# Fitting an antibody to the mixed surface of a DUF3127 protein

The site on this DUF3127 domain-containing protein poses a problem of mixed chemistry. Its strands and loops display aromatic rings beside closely spaced lysines and glutamates, so a side chain that attracts one residue may repel its neighbor. The binder is an antibody Fv, with VH and VL each numbered sequentially. Nothing here was made or tested: all structures and binding effects are computed.

Target: MDLLLNMSYELTGTVKVIFDEQTFASGFNKREFVVTSEADKFPQDVKFECLKDKVDLVSKLNKGDKVKVSFDINGREWNEKYYVNLVAWRIEGAAAGGAADDEPPPYDPADEILDEEPPF

Starting design: VH: QVQLVQSGAEVKKPGASVKVSCKASGYTFPEVLINWVRQATGQGLEWMGGMLPYVGNTGYAQKFQGRVTMTTNTAISTAYMELSSLRSEDTAVYYCVREDIPSADEPDVEYNAPWGQGTLVTVSS VL: QSVLTQPPSASGTPGQRVTISCSGSSSKIGIKAVSWYQQLPGTAPKLLIYSNNKRPSGVPDRFSGSKSGTSASLAIGGLQSEDEADYYCAAGDSSNSLGRVFGGGTRLTVL

This is the structural model for those sequences.
């Protein structure tokens, strides 16, 4: 059974805002941060979130850090409205890590292969 | 204000299945965490399972693993809990709990984790 | 099965301060955030405290929570007759990242 090949999403920029960690009744926690994208004319302020055990990645950030953020795009419909969240799973120093080894993350073939799932 | 309305009471025989629905109405945030908790008459609260659909995470209490399934239909703001192979000790009120996960840049967001009104499931011969 | 221990009952008179304890094994209380719920007779539970000591909007500040080591406490100051209810603590279950374990509950009587 083959999984679909997923491309990773990445954004390089400068940390603009780091929000306080939020913890909820269930024990679920998250931490949000904003990165200003690298652009010549129209830099974008892009908000990311780290969930659960990935919250610790945000603890290492400082405002003004140059970073490369690896993330998933999560979208959903709710009451006929559509929402998107950018869920970061890796944050690395772009200036320090931007040397000649610009490789995409390794793919896990199991993650890239959908089982030939029987209809239930 | 979010209101959770659950489906009505059910009477079931041992061995059957039950599917309880939980519909959210009113304003809600787009990220949710959904839990199911039951309470037998005169007893305490027992967590059955929870789901965090936008990251594809579902967890069931070990006691119910294999006979509980939790799903959502986000287009109609409804969560479902199905419990199979019912027995008399499954007689309880079943609650859904919905936790809207607000953004950190919304400082006046009223956080709460509302509970549905409960659904009595009676399992008897 | 509850692994969080609460006293089965507590009582106080109007105006007093009452505390309800919640004790667990070192692995559960010492690692996971604690929440507290109030259940009035005939109603669904209501969240009082989350993340050890935070109150949701609408919960009076006479309700407070704390956690130290393997114990957590709910304190109710300025006790009122409407506080007569069952109170449950809950904490994370280390065997399930989404899991919660509830205490057995404490029935508070206002005398």
């Amino acid at each position: 059974m083959d999984l679909l090949l997923n491309m990773s999403y990445e954004l390089t920029g400068t940390v603009k805002v780091i929000f306080d960690e939020q913890t909820f009744a269930s024990g679920f926690n998250k931490r949000e941060f904003v990165v200003t994208s690298e652009a010549d004319k129209f830099p974008q302020d892009v908000k990311f979130e780290c969930l659960k055990d990935k919250v610790d990645l945000v603890s290492k950030l400082n405002k003004g850090d140059k970073v490369k953020v690896s993330f998933d795009i999560n979208g959903r419909e709710w009451n006929e409205k559509y929402y998107v969240n950018l869920v970061a799973w890796r944050i690395e120093g772009a200036a320090a890590g931007g040397a000649a080894d610009d490789e995409p993350p390794p793919y896990d073939p199991a993650d890239e292969i959908l089982d030939e799932e029987p209809p239930f | 204000q979010v209101q959770l309305v659950q489906s009505g009471a059910e009477v079931k025989k041992p061995g059957a299945s039950v599917k309880v629905s939980c519909k959210a109405s009113g304003y809600t945030f787009p990220e949710v965490l959904i839990n199911w908790v039951r309470q037998a008459t005169g007893q305490g609260l027992e967590w059955m399972g929870g789901m965090l659909p936008y990251v594809g995470n579902t967890g069931y209490a070990q006691k119910f693993q294999g006979r509980v399934t939790m799903t959502t239909n986000t287009a109609i703001s409804t969560a479902y809990m199905e419990l199979s192979s019912l027995r008399s000790e499954d007689t309880a009120v079943y609650y859904c709990v919905r936790e809207d996960i607000p953004s950190a840049d919304e400082p006046d967001v009223e956080y709460n984790a509302p509970w549905g009104q409960g659904t009595l499931v009676t399992v008897s011969s | 099965q509850s692994v969080l221990t609460q006293p089965p009952s507590a009582s106080g008179t109007p105006g007093q301060r009452v505390t309800i304890s919640c004790s667990g094994s070192s692995s559960k209380i010492g690692i996971k955030a604690v929440s507290w719920y109030q259940q009035l007779p005939g109603t669904a539970p209501k969240l009082l405290i989350y993340s050890n000591n935070k109150r949701p909007s609408g919960v009076p500040d006479r309700f407070s929570g704390s956690k130290s080591g393997t114990s957590a406490s709910l304190a109710i100051g300025g006790l009122q007759s409407e506080d007569e209810a069952d109170y449950y603590c809950a904490a994370g279950d280390s065997s399930n990242s989404l899991g919660r374990v509830f205490g057995g509950g404490t029935r508070l009587t206002v005398l």

## CDR-H2 and CDR-H3

The VH Asn57Glu + VH Tyr111Arg variant is predicted to bind better than the starting design, and both substitutions carry forward. In CDR-H2, Asn57 only grazes target Lys52, whereas glutamate supplies the negative charge for a salt bridge. In CDR-H3, Arg111 keeps the tyrosine's contact with target Phe24 but loses its hydrogen bond to the target's Ala25 backbone. VH Tyr54 also gains a hydrogen bond to target Glu49. Either substitution could account for the gain.

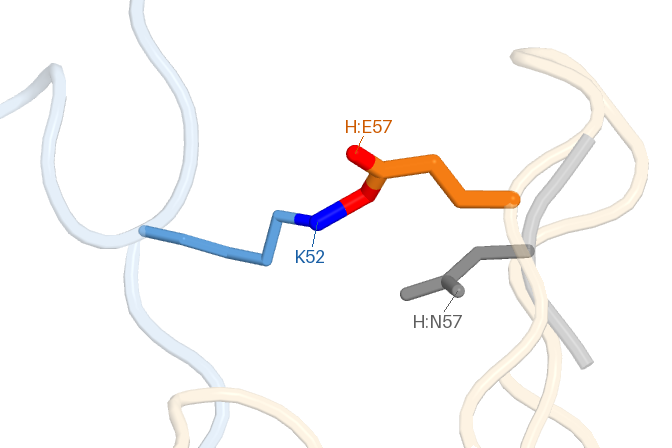
VH Asn57Glu beside target Lys52, with the old side chain gray, the new one orange and the target blue. Only one of the repeated predictions is pictured each time, with dashes for its possible hydrogen bonds; the description keeps to bonds found in a majority of the models.

Against the target, the VH Tyr54Trp + VH Ser103Asp form is predicted to perform worse than the best design so far, and is set aside. Tyr54 lies against target Arg76 and Asn85 while bonding to Glu49, and a bulkier ring without the hydroxyl may fit poorly. Ser103, in CDR-H3, makes only marginal contact. The variant has no reliable modelled pose, so its new contacts are unknown.

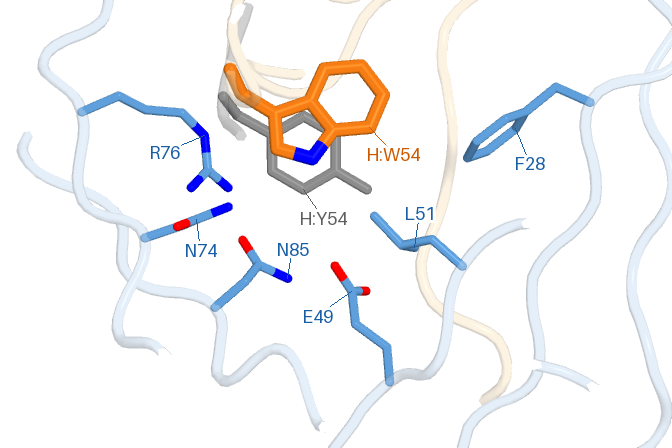
VH Tyr54Trp near target Glu49, Arg76 and Asn85.

Swapping in VH Glu99Ser + VH Asp100Phe is expected to leave a far weaker binder, so neither stays. Glu99 rests on target Phe24 and Ala25 and hydrogen-bonds to the backbone of Ala25 and Ser26, which serine may be too short to reach. Asp100 merely brushes target Phe24. No dependable pose shows where the new ring would go.

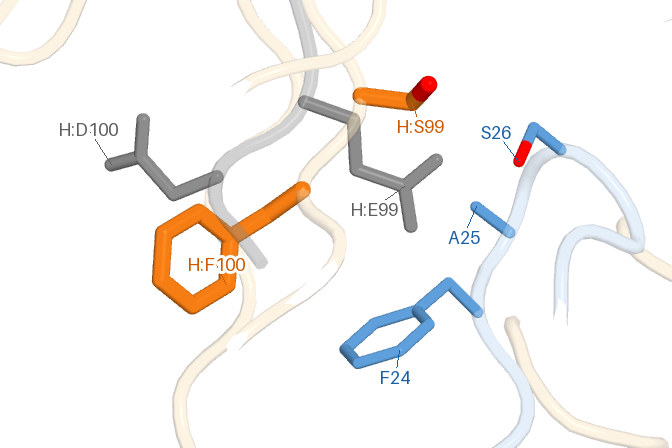
VH Glu99Ser + VH Asp100Phe laid onto the earlier pose, near target Phe24, Ala25 and Ser26.

## Loops from both chains

The predicted consequence of VH Asp100Tyr + VL Ser51Leu + VL Ser97Gly is greatly weakened binding, and all are discarded. Leucine cannot reproduce the hydrogen bond from Ser51, in CDR-L2, to the target's Thr23 backbone. Glycine removes the CDR-L3 side chain touching target Lys52. The pose is uncertain, but a second setback with a ring at VH 100 suggests that bulk may be unwelcome there.

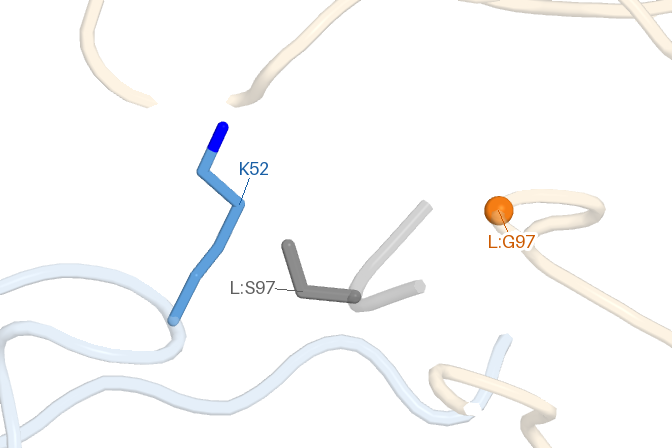
VL Ser97Gly laid onto the earlier pose, beside target Lys52.

The VH Pro30Tyr + VH Asp105Tyr + VL Ser51Asn variant is dropped, with far worse predicted binding. It disturbs three contacts together: Pro30 of CDR-H1 against target Trp78 and Tyr83, the salt bridge from Asp105 to target Lys47, and the bond from Ser51 to target Thr23. Without a trustworthy pose, the cause remains open.

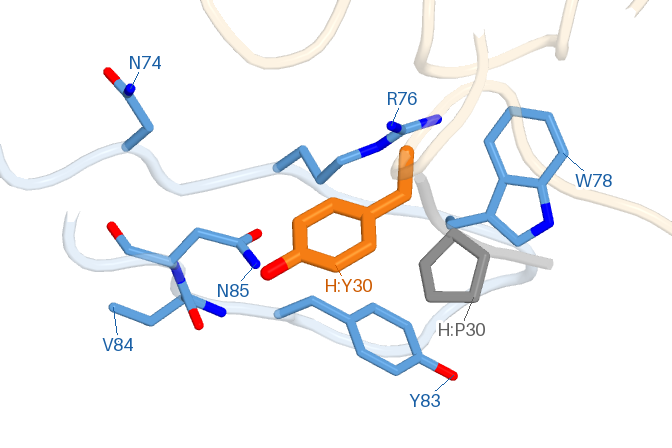
VH Pro30Tyr laid onto the earlier pose, near target Arg76, Trp78 and Tyr83.

## VH 54 and the middle of CDR-H3

The VH Tyr54Asn + VH Pro102Ala variant is judged a worse binder in the prediction and is not kept. Asparagine is polar but lacks tyrosine's reach and broad face. Pro102 touches target Phe24, and its backbone bonds to target Gln22 and Lys30, so alanine may loosen a useful loop shape. No firm pose is available to check either idea.

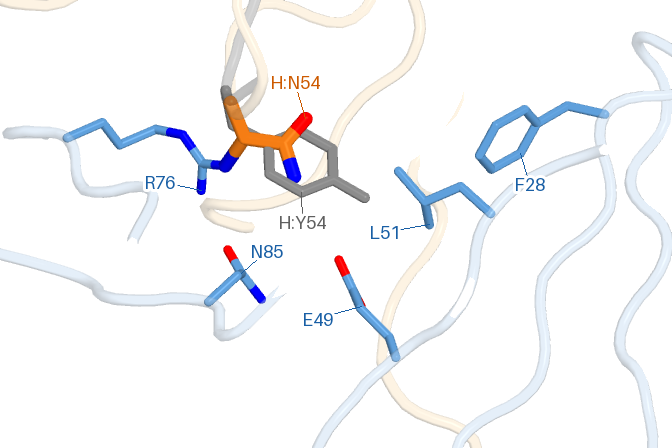
VH Tyr54Asn near target Glu49, Arg76 and Asn85.

The VH Ile101Pro + VH Pro102Met form is predicted to perform far worse than the best design so far, which stands. Ile101 nestles against target Phe24, Phe28 and Lys30, a setting suited to a branched hydrocarbon. Moving the proline one place earlier probably disrupts both that fit and the backbone, though the variant cannot be placed with confidence.

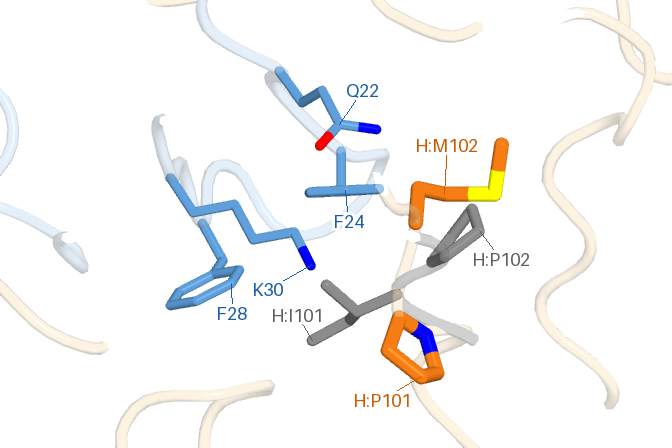
VH Ile101Pro + VH Pro102Met laid onto the earlier pose, near target Gln22, Phe24, Phe28 and Lys30.

## CDR-L3 at the target's loop

Swapping in VL Arg100Val is expected to give a stronger binder, and valine is retained. Arginine hydrogen-bonds to the backbone of target Ala25 and Ser26, while valine keeps only the packing against Ser26. Lost bonds do not explain a gain, but a compact, neutral residue may cost less to bury than a long, charged one.

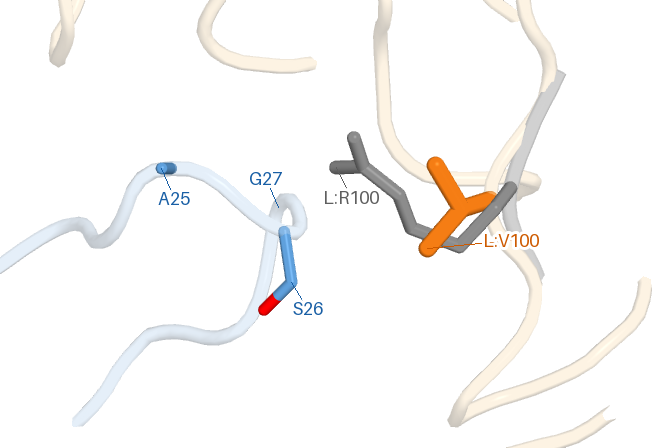
VL Arg100Val beside target Ala25, Ser26 and Gly27.

## The charged strands

The computed consequence of VH Glu31Lys + VH Ser103Asp is strengthened binding, and both carry forward. In CDR-H1, Glu31 pairs with target Arg76 and bonds to Asn85, whereas Lys31 forms a salt bridge with target Glu49, despite nearby Lys30. Asp103 turns a marginal contact into salt bridges with target Lys30 and Lys47, though it also approaches Glu32 and Glu49.

The new charges plausibly complement this alternating patch, and further contacts appear, including one from VH Glu99 to target Ser26. In hindsight, Trp54 is the likelier problem in the earlier Asp103 variant, although the backgrounds differ.

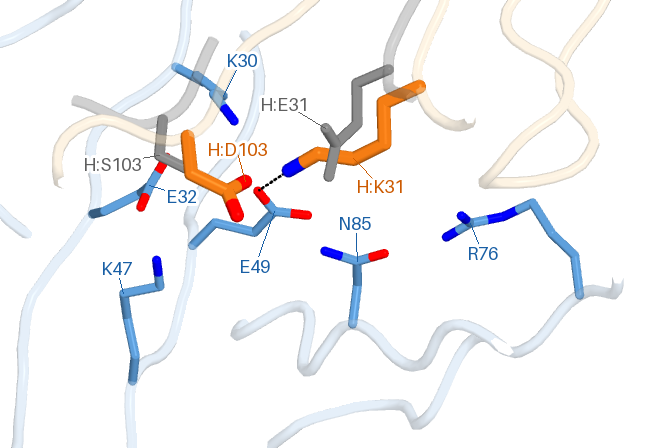
VH Glu31Lys + VH Ser103Asp among target Lys30, Glu32, Lys47, Glu49 and Arg76.

The VH Val55Tyr + VH Asp105Tyr variant is rejected, its predicted binding far worse. Tyr55, in CDR-H2, keeps valine's contact with target Leu51 and bonds to Glu49, but VH Tyr54 loses its own bond to that glutamate. Tyr105 touches target Lys47 without the salt bridge and leaves target Phe19. The pose shifts, and VH Thr28 and VH Glu99 lose hydrogen bonds too. Both variants containing Tyr105 fare badly, suggesting that the charge matters.

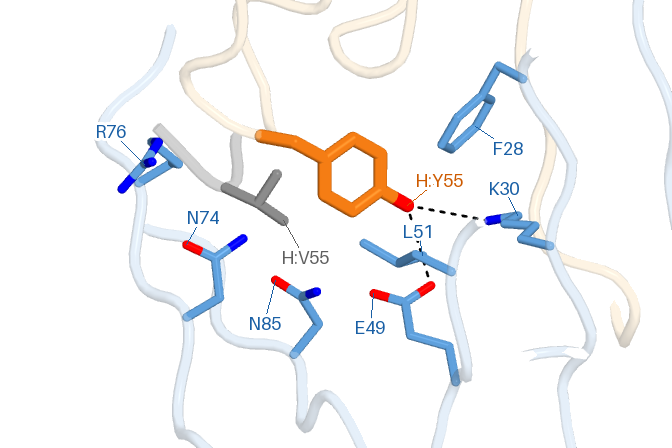
VH Val55Tyr near target Glu49, Leu51 and Asn74.

## CDR-L1 and the edges of the site

The VL Ile29Leu variant is judged about equivalent in predicted binding, so isoleucine stays. The pose moves, but neither of these similar CDR-L1 side chains makes steady contact with the target.

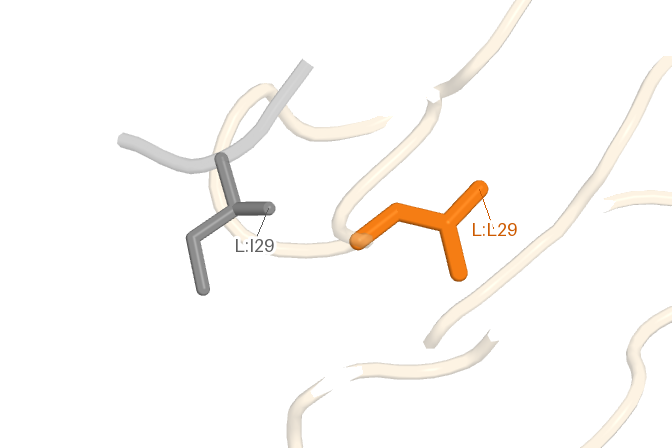
VL Ile29Leu, with the old binder laid onto the new pose and no target residue close enough to draw.

The VH Phe29Ile + VL Ala33Ile + VL Asn96Phe form is predicted to outperform the best design so far and replaces it. VL Ile33 extends alanine's contact with target Thr23 to Gly27 and Asn29, plausibly filling spare room. VH 29 only skims target Trp78 before and after, and VL Phe96 loses asparagine's faint contact with target Asp115. The pose shifts, and VH Thr28 loses its backbone bond to target Trp78. Ile33 offers the clearest explanation, but it is never tested alone.

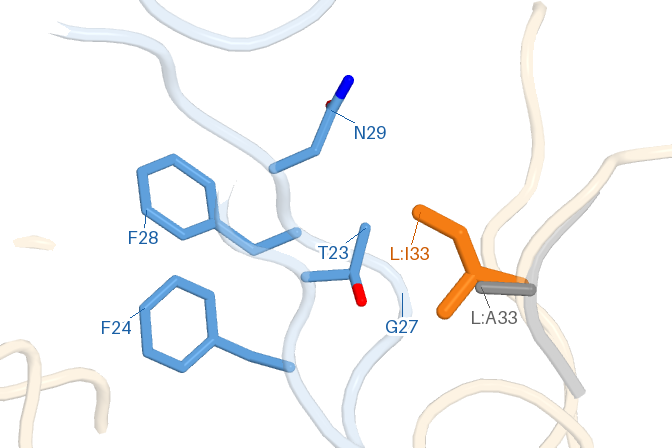
VL Ala33Ile near target Thr23, Gly27 and Asn29, with the old binder laid onto the new pose.

## CDR-H1 and the phenylalanine patch

Swapping in VH Thr28His + VH Ile101Tyr is expected to weaken binding greatly, and neither is adopted. His28 restores the backbone bond to target Trp78, and Tyr101 touches the same target residues as isoleucine. However, VH Pro30 loses its backbone bond to target Arg76, and VH Val55 leaves target Leu51 and Asn74. The larger side chains may push neighboring loops out of place.

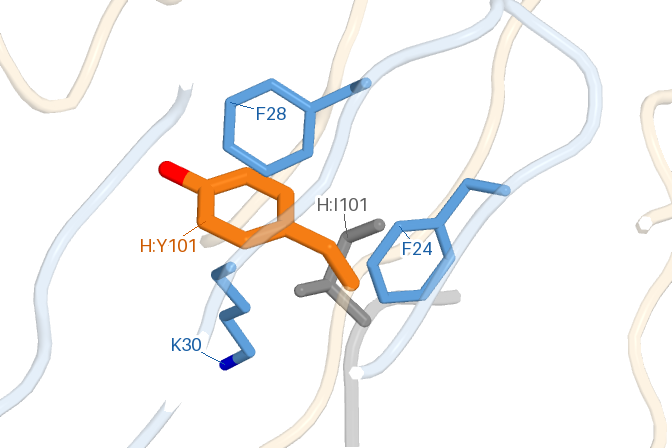
VH Ile101Tyr against target Phe24, Phe28 and Lys30.

The predicted consequence of VH Ile29Phe + VH Arg111Tyr, both reversions, is weakened binding, so Ile29 and Arg111 remain. Position 29 still hardly meets target Trp78. Tyr111 keeps the contact with target Phe24, adds Ala25, and trades a bond to the Thr23 backbone for one to Ala25. VH Glu99 loses its contact with target Phe24, while VL Ser97 gains a backbone bond to target Lys52. These mixed changes do not clearly explain the decline.

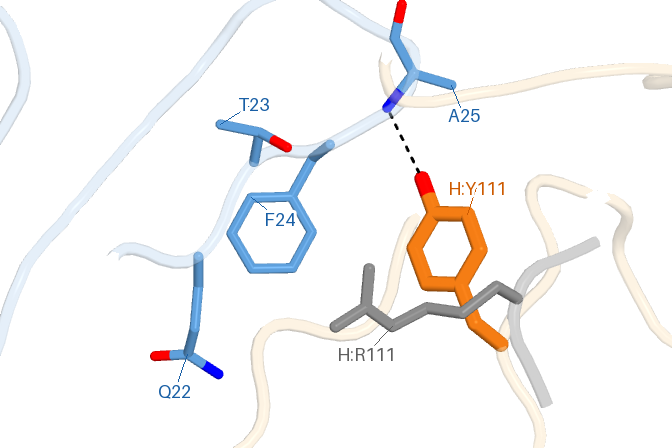
VH Arg111Tyr near target Thr23, Phe24 and Ala25.

## What this target wants

The best design overall carries VH Phe29Ile + Glu31Lys + Asn57Glu + Ser103Asp + Tyr111Arg and VL Ala33Ile + Asn96Phe + Arg100Val. It is predicted to bind far better than the start, with moderate confidence in the modelled interface.

Final design: VH: QVQLVQSGAEVKKPGASVKVSCKASGYTIPKVLINWVRQATGQGLEWMGGMLPYVGETGYAQKFQGRVTMTTNTAISTAYMELSSLRSEDTAVYYCVREDIPDADEPDVERNAPWGQGTLVTVSS VL: QSVLTQPPSASGTPGQRVTISCSGSSSKIGIKIVSWYQQLPGTAPKLLIYSNNKRPSGVPDRFSGSKSGTSASLAIGGLQSEDEADYYCAAGDSSFSLGVVFGGGTRLTVL

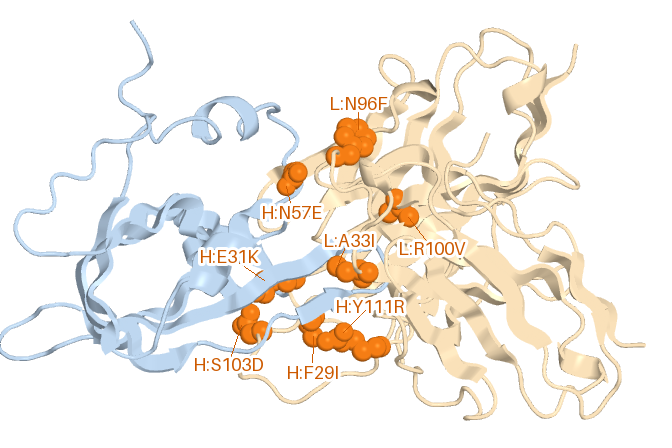
The final complex, with the target pale blue, the binder pale orange and side chains that differ from the start as orange spheres.

The predictions favor compact hydrophobic residues around the target's stretch from Thr23 to Asn29: VH Ile101 and Pro102 against its phenylalanines, VL Ile33 at Thr23, and VL Val100 at Ser26. VH Glu99, VH Arg111 and VL Ser51 supply hydrogen bonds to the backbone of that stretch.

Elsewhere they favor matched charges, with VH Glu57 facing target Lys52, VH Asp103 and Asp105 facing target Lys47, and VH Lys31 facing target Glu49. VH Tyr54 adds a hydroxyl for that glutamate, and VH Pro30 rests on target Trp78 and Tyr83.

They disfavor variants that replace VH Tyr54, Glu99 or Pro102, or put aromatic rings at VH 30, 55, 100, 101 or 105. These warnings all come from combined substitutions, so each position's share is uncertain.